# Mutating a helical minibinder against a thioredoxin-like protein

The starting design is a 73-residue minibinder that lays two helices against thioredoxin domain-containing protein 17 from Aphidomorpha.

Target sequence: MVHSHRTKNYDEFMALMKTLEESKQKTFVVFTGTPNESGESWCSDCVIADPVIKKQIEHNEEHLKDTNIVYAQVGTREEWKNNNDNPFKLDKKIRLQFLPTLLRWGTLHKLQVEECLKPDLLNMIFEDTEDDS

Starting binder: SEKIEQIIKDYEARDKTLDIQIRYIQRKKAETAAAGEGTPAAEARFQDLIRLLQQSKQGNYNNFLRFMAAALQ

Predicted starting complex, target first:
């Protein structure tokens, strides 16, 4: 079973990740922009990638058994664009640069923007059994 | 300083990870060809994926240069 989580800000994200790290289960994070009050996303690349990522999670269900998927909102357009003080950009273990970004938490395996649209690359990151430190 | 060392470490680690990912795609390409499924469309798809990852290697290097320039000011 794949376990999905959603976080709305950096503090919530860090609290969740501290808990998930204790479980020793694989965790993937999908970083996206925060929708506005109308539920509209300012991140068009994130909107395009979302169905592709979810489809590939379903296709990789066997590799992702007992895996956590965290959908992390990182800010509104104003909190993200031209804002070097965004805590996801500042965190040295994340150093978030682009949206969307999919990464395996605790490793150097990540896919950014156009890479998140490629089923072969999604399969690659989901099938990876080697740990990188 | 520790900032400079961390910038270098991050660059090298990401660059190594991208190399591993390129080798993974090259292996999938070879397996597809060996299975008799190496159509021109499949070959083009794999080459596009490799090109994309090579572009990510260049982007990582450009980020390294940018971070180093900021750290040395």
């Amino acid at each position: 079973m794949v376990h999905s989580h959603r976080t709305k800000n950096y503090d919530e994200f860090m609290a969740l990740m501290k808990t998930l790290e204790e479980s020793k289960q694989k965790t993937f994070v999908v970083f996206t922009g925060t929708p506005n009050e109308s539920g509209e996303s300012w991140c068009s690349d994130c909107v395009i990638a979302d169905p592709v990522i979810k489809k590939q999670i379903e296709h990789n269900e066997e590799h992702l058994k007992d895996t956590n998927i965290v959908y992390a909102q990182v800010g509104t357009r104003e909190e993200w664009k031209n804002n070097n003080d965004n805590p996801f950009k500042l965190d040295k273990k994340i150093r978030l640069q682009f949206l969307p970004t999919l990464l395996r938490w605790g490793t150097l395996h990540k896919l950014q923007v156009e890479e998140c649209l490629k089923p072969d690359l999604l399969n690659m990151i989901f099938e990876d059994t080697e740990d990188d430190s | 300083s520790e900032k400079i060392e961390q910038i270098i470490k991050d660059y090298e680690a990401r660059d190594k990870t991208l190399d591993i990912q390129i080798r993974y795609i090259q292996r999938k390409k070879a397996e597809t060809a060996a299975a008799g499924e190496g159509t021109p469309a499949a070959e083009a798809r794999f080459q596009d994926l490799i090109r994309l990852l090579q572009q990510s290697k260049q982007g990582n290097y450009n980020n390294f240069l940018r971070f180093m320039a900021a750290a040395l000011q």

The binder's first helix reaches from target Arg95 past His109 and Lys110 to Met124 and Glu127. Its second helix meets target Gln97 and the stretch from Glu114 to Leu121. All structures and binding effects here are model predictions, and experiments might show otherwise.

## 1. What does serine do in place of Asn63?

Asn63, on the binder's second helix, hydrogen-bonds to target Gln97. Predicted binding is about unchanged, so the starting sequence remains the working design. Serine only grazes Gln97, which suggests that the bond contributes little.

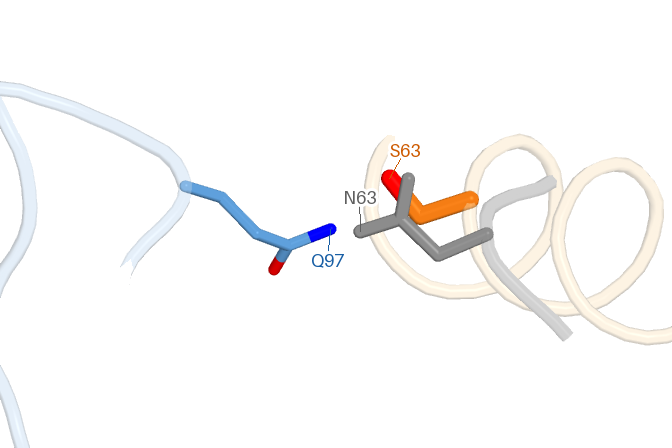
Serine (orange) in place of binder Asn63 (gray), with target Gln97 (blue). Here and below, any dashes link polar atoms that lie close in one sampled model; a bond that most other predictions lack is treated as absent in the text.

## 2. How does asparagine fare in place of Tyr24?

On the first helix, Tyr24 rests against target Met124 and hydrogen-bonds to Glu127. The predicted effect is negative, and tyrosine stays. Asparagine still meets Met124 but appears too short to reach Glu127.

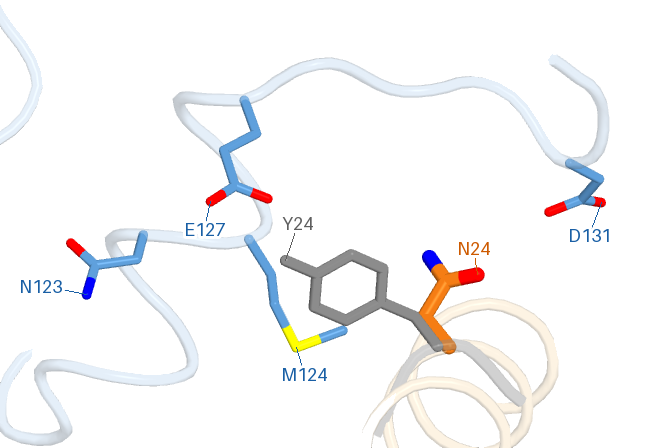
Asparagine in place of binder Tyr24, with target Met124 and Glu127.

## 3. What about phenylalanine in place of Leu49?

Leu49, on the second helix, lies against target Lys118, Asp120 and Leu121. The mutation brings a large predicted loss and is dropped. No reliable placement of the binder emerges, so crowding by the larger ring is only a possible explanation.

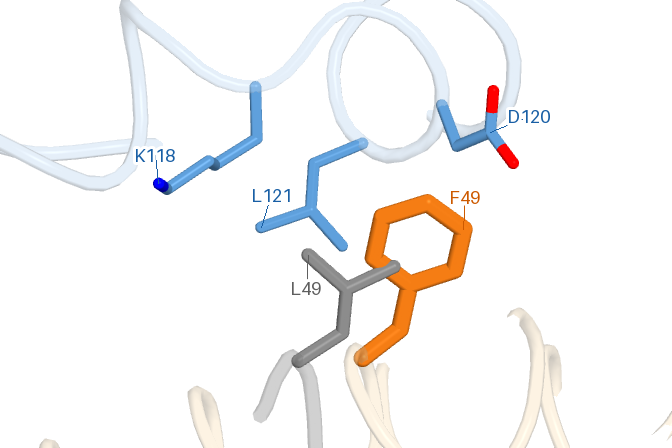
Phenylalanine in place of binder Leu49, with target Lys118, Asp120 and Leu121.

## 4. What comes of serine in place of Gln21, tryptophan in place of Arg45 and threonine in place of Phe67?

Gln21, on the first helix, contacts target Met124. On the second, Arg45 forms a salt bridge with target Asp120, while Phe67 has no consistent partner. The modelled interface deteriorates sharply, and none of the three is kept.

The binder sits differently, with Ser21 skimming target Lys110, Trp45 skimming target Asp120 and Met124, and Thr67 still unengaged. Losing the salt bridge may matter, but this trial cannot separate the mutations.

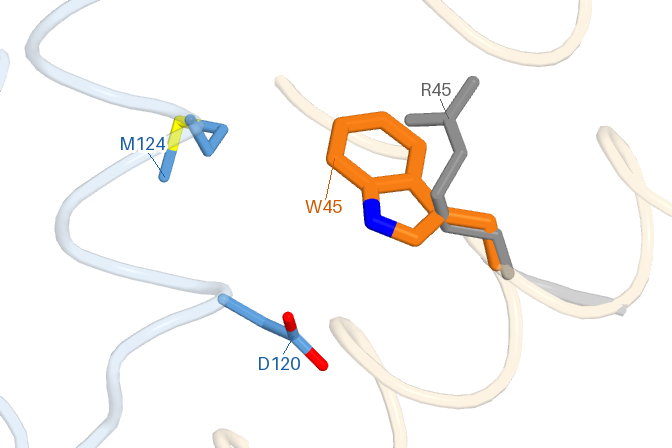
Tryptophan in place of binder Arg45, with target Asp120 and Met124 and the old binder overlaid on the new pose.

## 5. What follows from asparagine in place of Arg14, histidine in place of Thr17 and valine in place of Leu53?

On the first helix, Arg14 lies against the similarly charged target Lys110, and Thr17 against target His109. Leu53, on the second, meets target Leu121. The combination is computed to be strongly unfavorable and is discarded.

The binder shifts. Asn14 hydrogen-bonds to target Gln97 and Lys110, and His17 to target Gln112 and the Lys110 backbone. However, Val53 has no lasting contact, and Tyr24 loses its bond to target Glu127. The new bonds apparently fail to compensate, though no single mutation can be blamed.

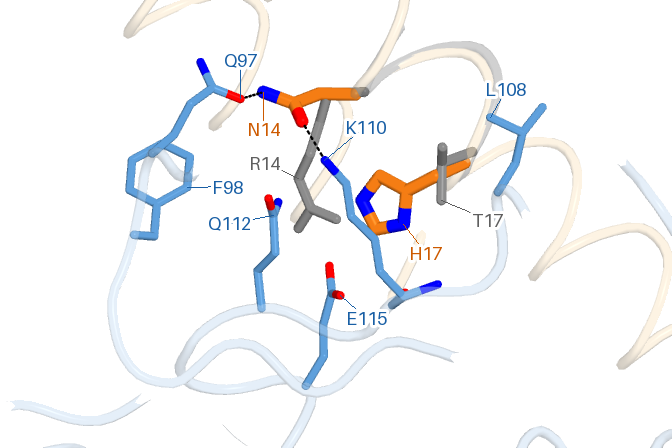
Asparagine and histidine in place of binder Arg14 and Thr17, with target Gln97, Lys110 and Gln112 and the old binder overlaid on the new pose.

## 6. What does methionine do in place of Gln21?

Binder Gln21 sets a polar side chain against target Met124. The modelled interface improves, and Met21 enters the working design.

Methionine contacts both Leu111 and Met124 of the target, and its flexible, nonpolar chain probably suits this hydrophobic patch. The binder also shifts, with Arg14 gaining hydrogen bonds to target Gln112 and the Lys110 backbone.

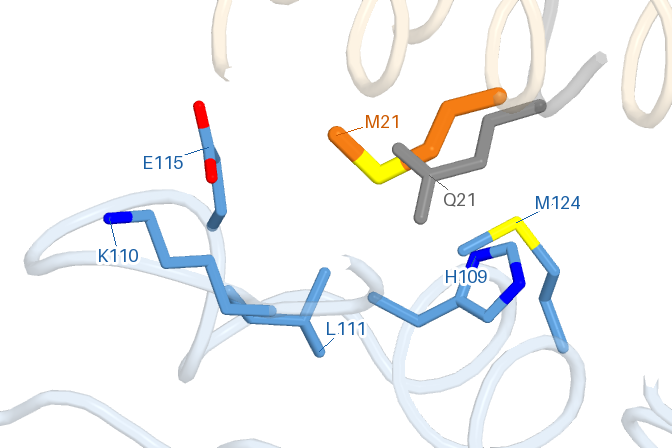
Methionine in place of binder Gln21, with target Leu111 and Met124.

## 7. What happens with serine in place of Arg14?

Binder Arg14 now has those hydrogen bonds plus a salt bridge to target Glu115. Serine is predicted to diminish binding greatly, so arginine remains. Ser14 merely brushes target Gln97 and Gln112, presumably lacking the reach and charge to sustain the network.

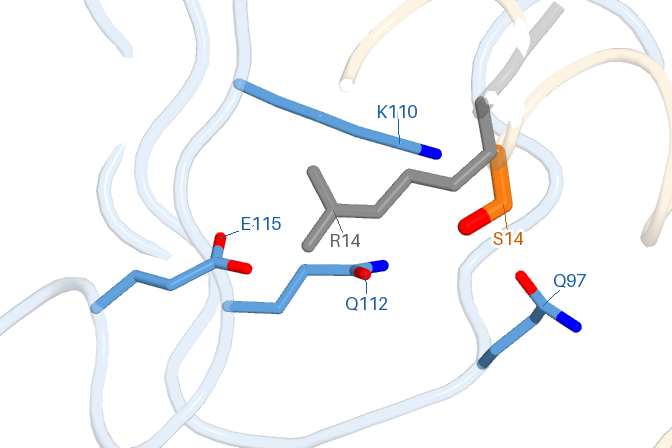
Serine in place of binder Arg14, with target Gln97, Lys110, Gln112 and Glu115.

## 8. How does isoleucine fare in place of Leu53?

Binder Leu53 makes a hydrophobic contact with target Leu121. The result is a predicted loss, and leucine is retained. Isoleucine hardly reaches Leu121. The two side chains are equal in size, so branching nearer the backbone is the likely problem.

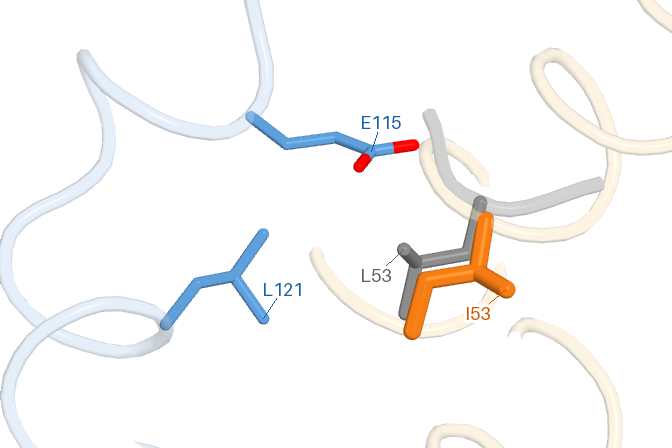
Isoleucine in place of binder Leu53, with target Glu115 and Leu121.

## 9. What about tyrosine in place of Arg45?

Binder Arg45 pairs its positive charge with target Asp120. The mutation is computed to be unfavorable and is set aside. Tyrosine hydrogen-bonds to Asp120, probably a weaker substitute for the salt bridge, and binder Tyr24 loses its bond to target Glu127.

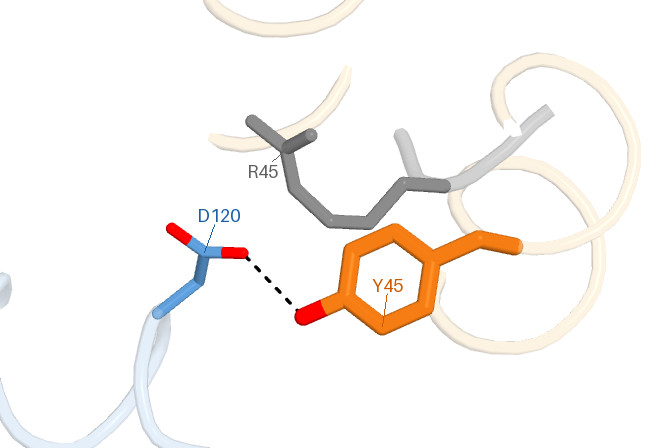
Tyrosine in place of binder Arg45, with target Asp120.

## 10. What does tryptophan in place of Arg45 do alone?

The same salt bridge to target Asp120 is at stake. The predicted effect is strongly negative, and Arg45 stays. Tryptophan also hydrogen-bonds to Asp120 without offering a charge, which again points to the salt bridge. The contacts do not explain why it costs more than tyrosine.

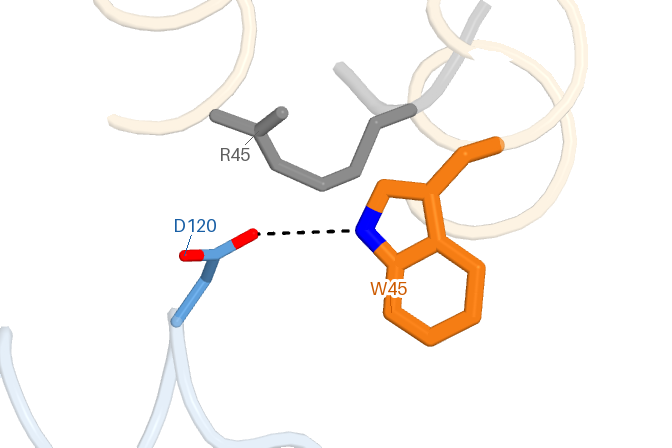
Tryptophan in place of binder Arg45, with target Asp120.

## 11. What comes of lysine in place of Ile20?

Ile20, on the first helix, leans against Asp132 in the target's acidic tail. Lysine is predicted to boost binding and joins the working design. It forms a salt bridge with target Glu130, and a positive side chain likely suits this region better than a hydrophobic one.

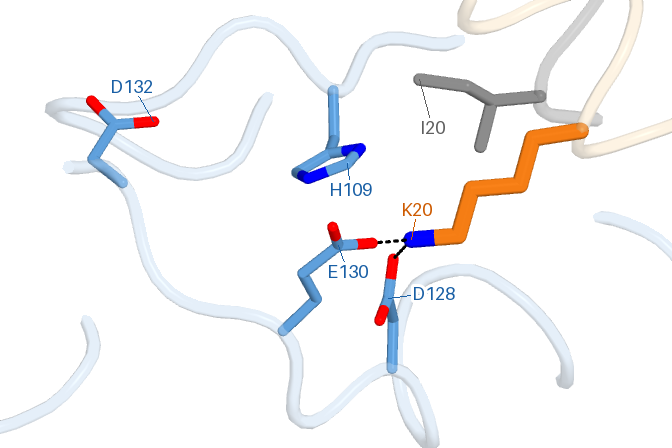
Lysine in place of binder Ile20, with target Asp128, Glu130 and Asp132.

## 12. What happens with alanine in place of Leu49?

Binder Leu49 still touches target Lys118, Asp120 and Leu121. The modelled interface deteriorates, leaving the working design as it was. Alanine keeps only the Leu121 contact, and binder Arg14 loses its bonds to target Gln112 and Glu115. Either change could contribute.

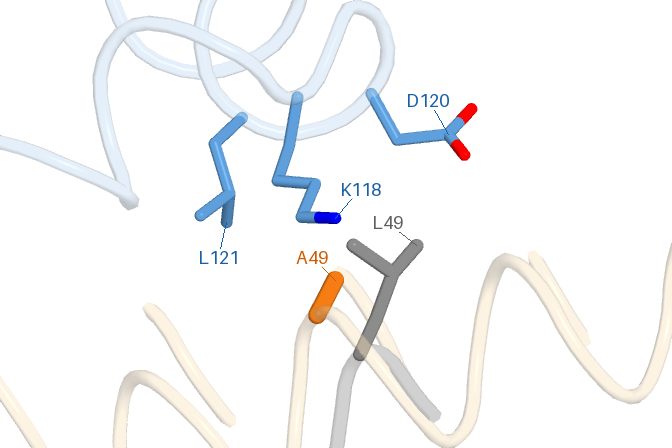
Alanine in place of binder Leu49, with target Lys118, Asp120 and Leu121.

## 13. How does aspartate fare in place of Asn63?

Binder Asn63 now has only faint contact with target Gln97 and Phe98. The predicted effect is roughly neutral, and the mutation is not adopted. Aspartate just grazes Phe98, consistent with a peripheral position. Binder Lys20 loses its salt bridge to target Glu130 at no evident cost.

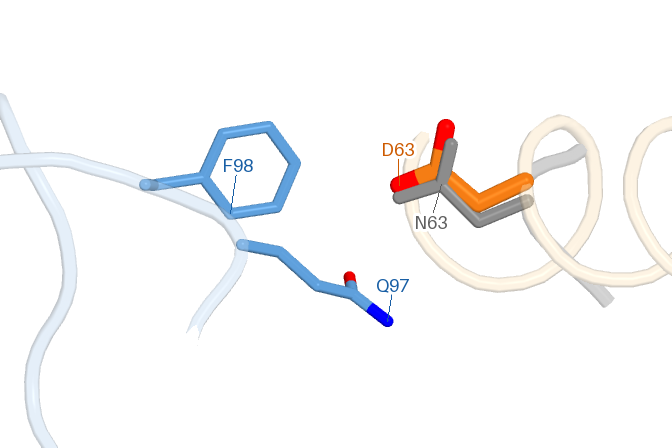
Aspartate in place of binder Asn63, with target Gln97 and Phe98.

## 14. What does lysine do in place of Arg14?

Binder Arg14 links the target's Lys110 backbone, Gln112 and Glu115. A large predicted loss follows, so arginine is kept. Lysine preserves only the Glu115 salt bridge. Charge alone seems insufficient, probably because arginine's broad guanidinium group can bond to several partners at once.

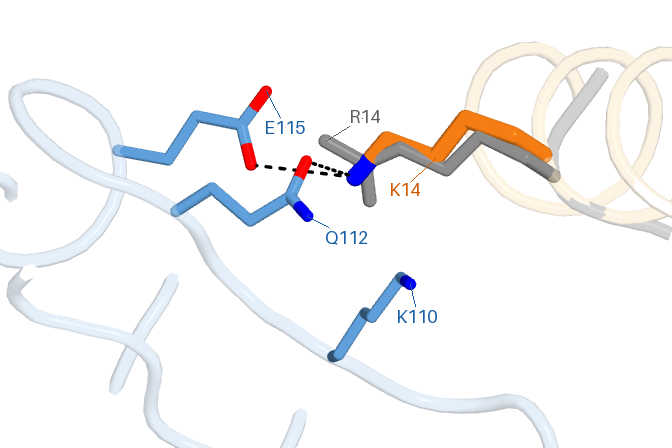
Lysine in place of binder Arg14, with target Lys110, Gln112 and Glu115.

## 15. What about arginine in place of Lys20?

Binder Lys20 pairs with target Glu130. Computed binding stays about level, and lysine remains. Arginine hydrogen-bonds to target His109 and touches Glu130 without a salt bridge. Positive charge near the acidic tail may therefore matter more than one particular pairing.

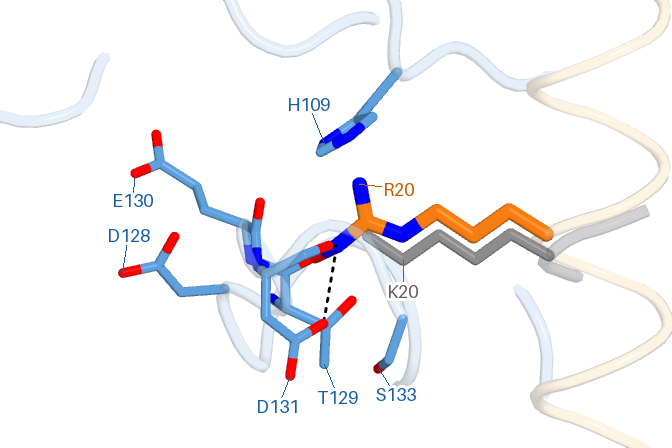
Arginine in place of binder Lys20, with target His109 and Glu130.

## 16. What follows from alanine in place of Leu49, arginine in place of Gln55 and aspartate in place of Asn63?

All three lie on the binder's second helix. Leu49 contacts target Lys118, Asp120 and Leu121, Gln55 has no regular partner, and Asn63 brushes target Gln97 and Phe98. Together the mutations give a predicted gain, and all are carried forward.

Arg55 forms a salt bridge with target Glu114, Asp63 hydrogen-bonds to target Gln97, and Ala49 touches target Leu121. Binder Arg14 trades its hydrogen bonds to target Lys110 and Gln112 for one to the Leu108 backbone, and binder Asp10 loses its salt bridge to target Arg95.

Since Ala49 alone is computed to be unfavorable and Asp63 alone neutral, Arg55 is a plausible source of the gain. It is never tested alone, however, and the mutations may depend on one another.

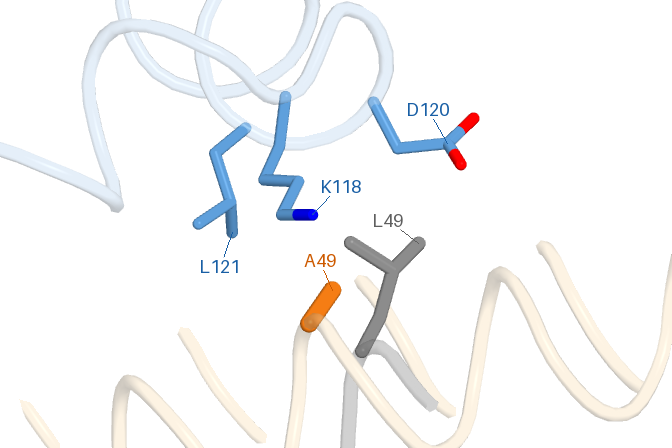
Alanine in place of binder Leu49, with target Lys118, Asp120 and Leu121.

## Which design comes out best?

The design from trial 16 is the best overall, with a large predicted gain over the start. It carries Lys20, Met21, Ala49, Arg55 and Asp63, and its interface is modelled with confidence.

Final binder: SEKIEQIIKDYEARDKTLDKMIRYIQRKKAETAAAGEGTPAAEARFQDAIRLLQRSKQGNYNDFLRFMAAALQ

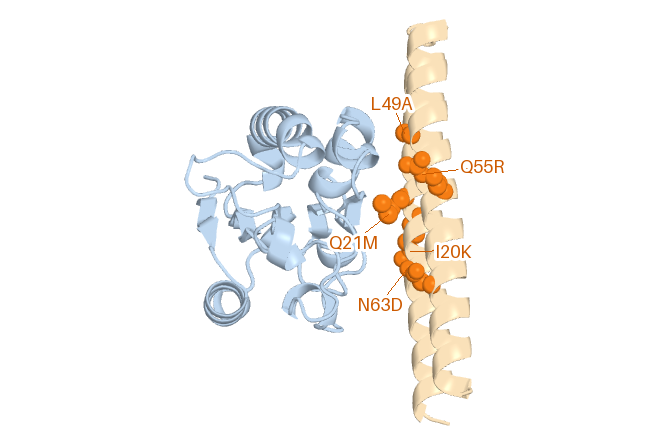
The final complex, with the target pale blue, the binder pale orange and side chains that differ from the start as orange spheres.

## What does this target want from a binder?

The predictions favor a hydrophobic center bordered by positive charges. In the center, binder Met21, Tyr24, Ile25 and Leu53 cover target Leu121 and Met124. Position 21 favors a flexible nonpolar chain, position 24 one long enough to hydrogen-bond to target Glu127, and position 53 the shape of leucine.

Around that center, the predictions favor arginine at binder position 14, beside the target's Leu108 to Gln112 stretch, and at 45, opposite target Asp120. Lysine or arginine serves at 20, near the acidic tail, and Arg55 opposite target Glu114 may help. Position 63 tolerates the small polar residues tried.

The predictions argue against serine or even lysine at 14, asparagine at 24, aromatic rings at 45 or 49, and branching near the backbone at 53. Alanine at 49 is disfavored alone and is tolerated here only alongside Arg55 and Asp63.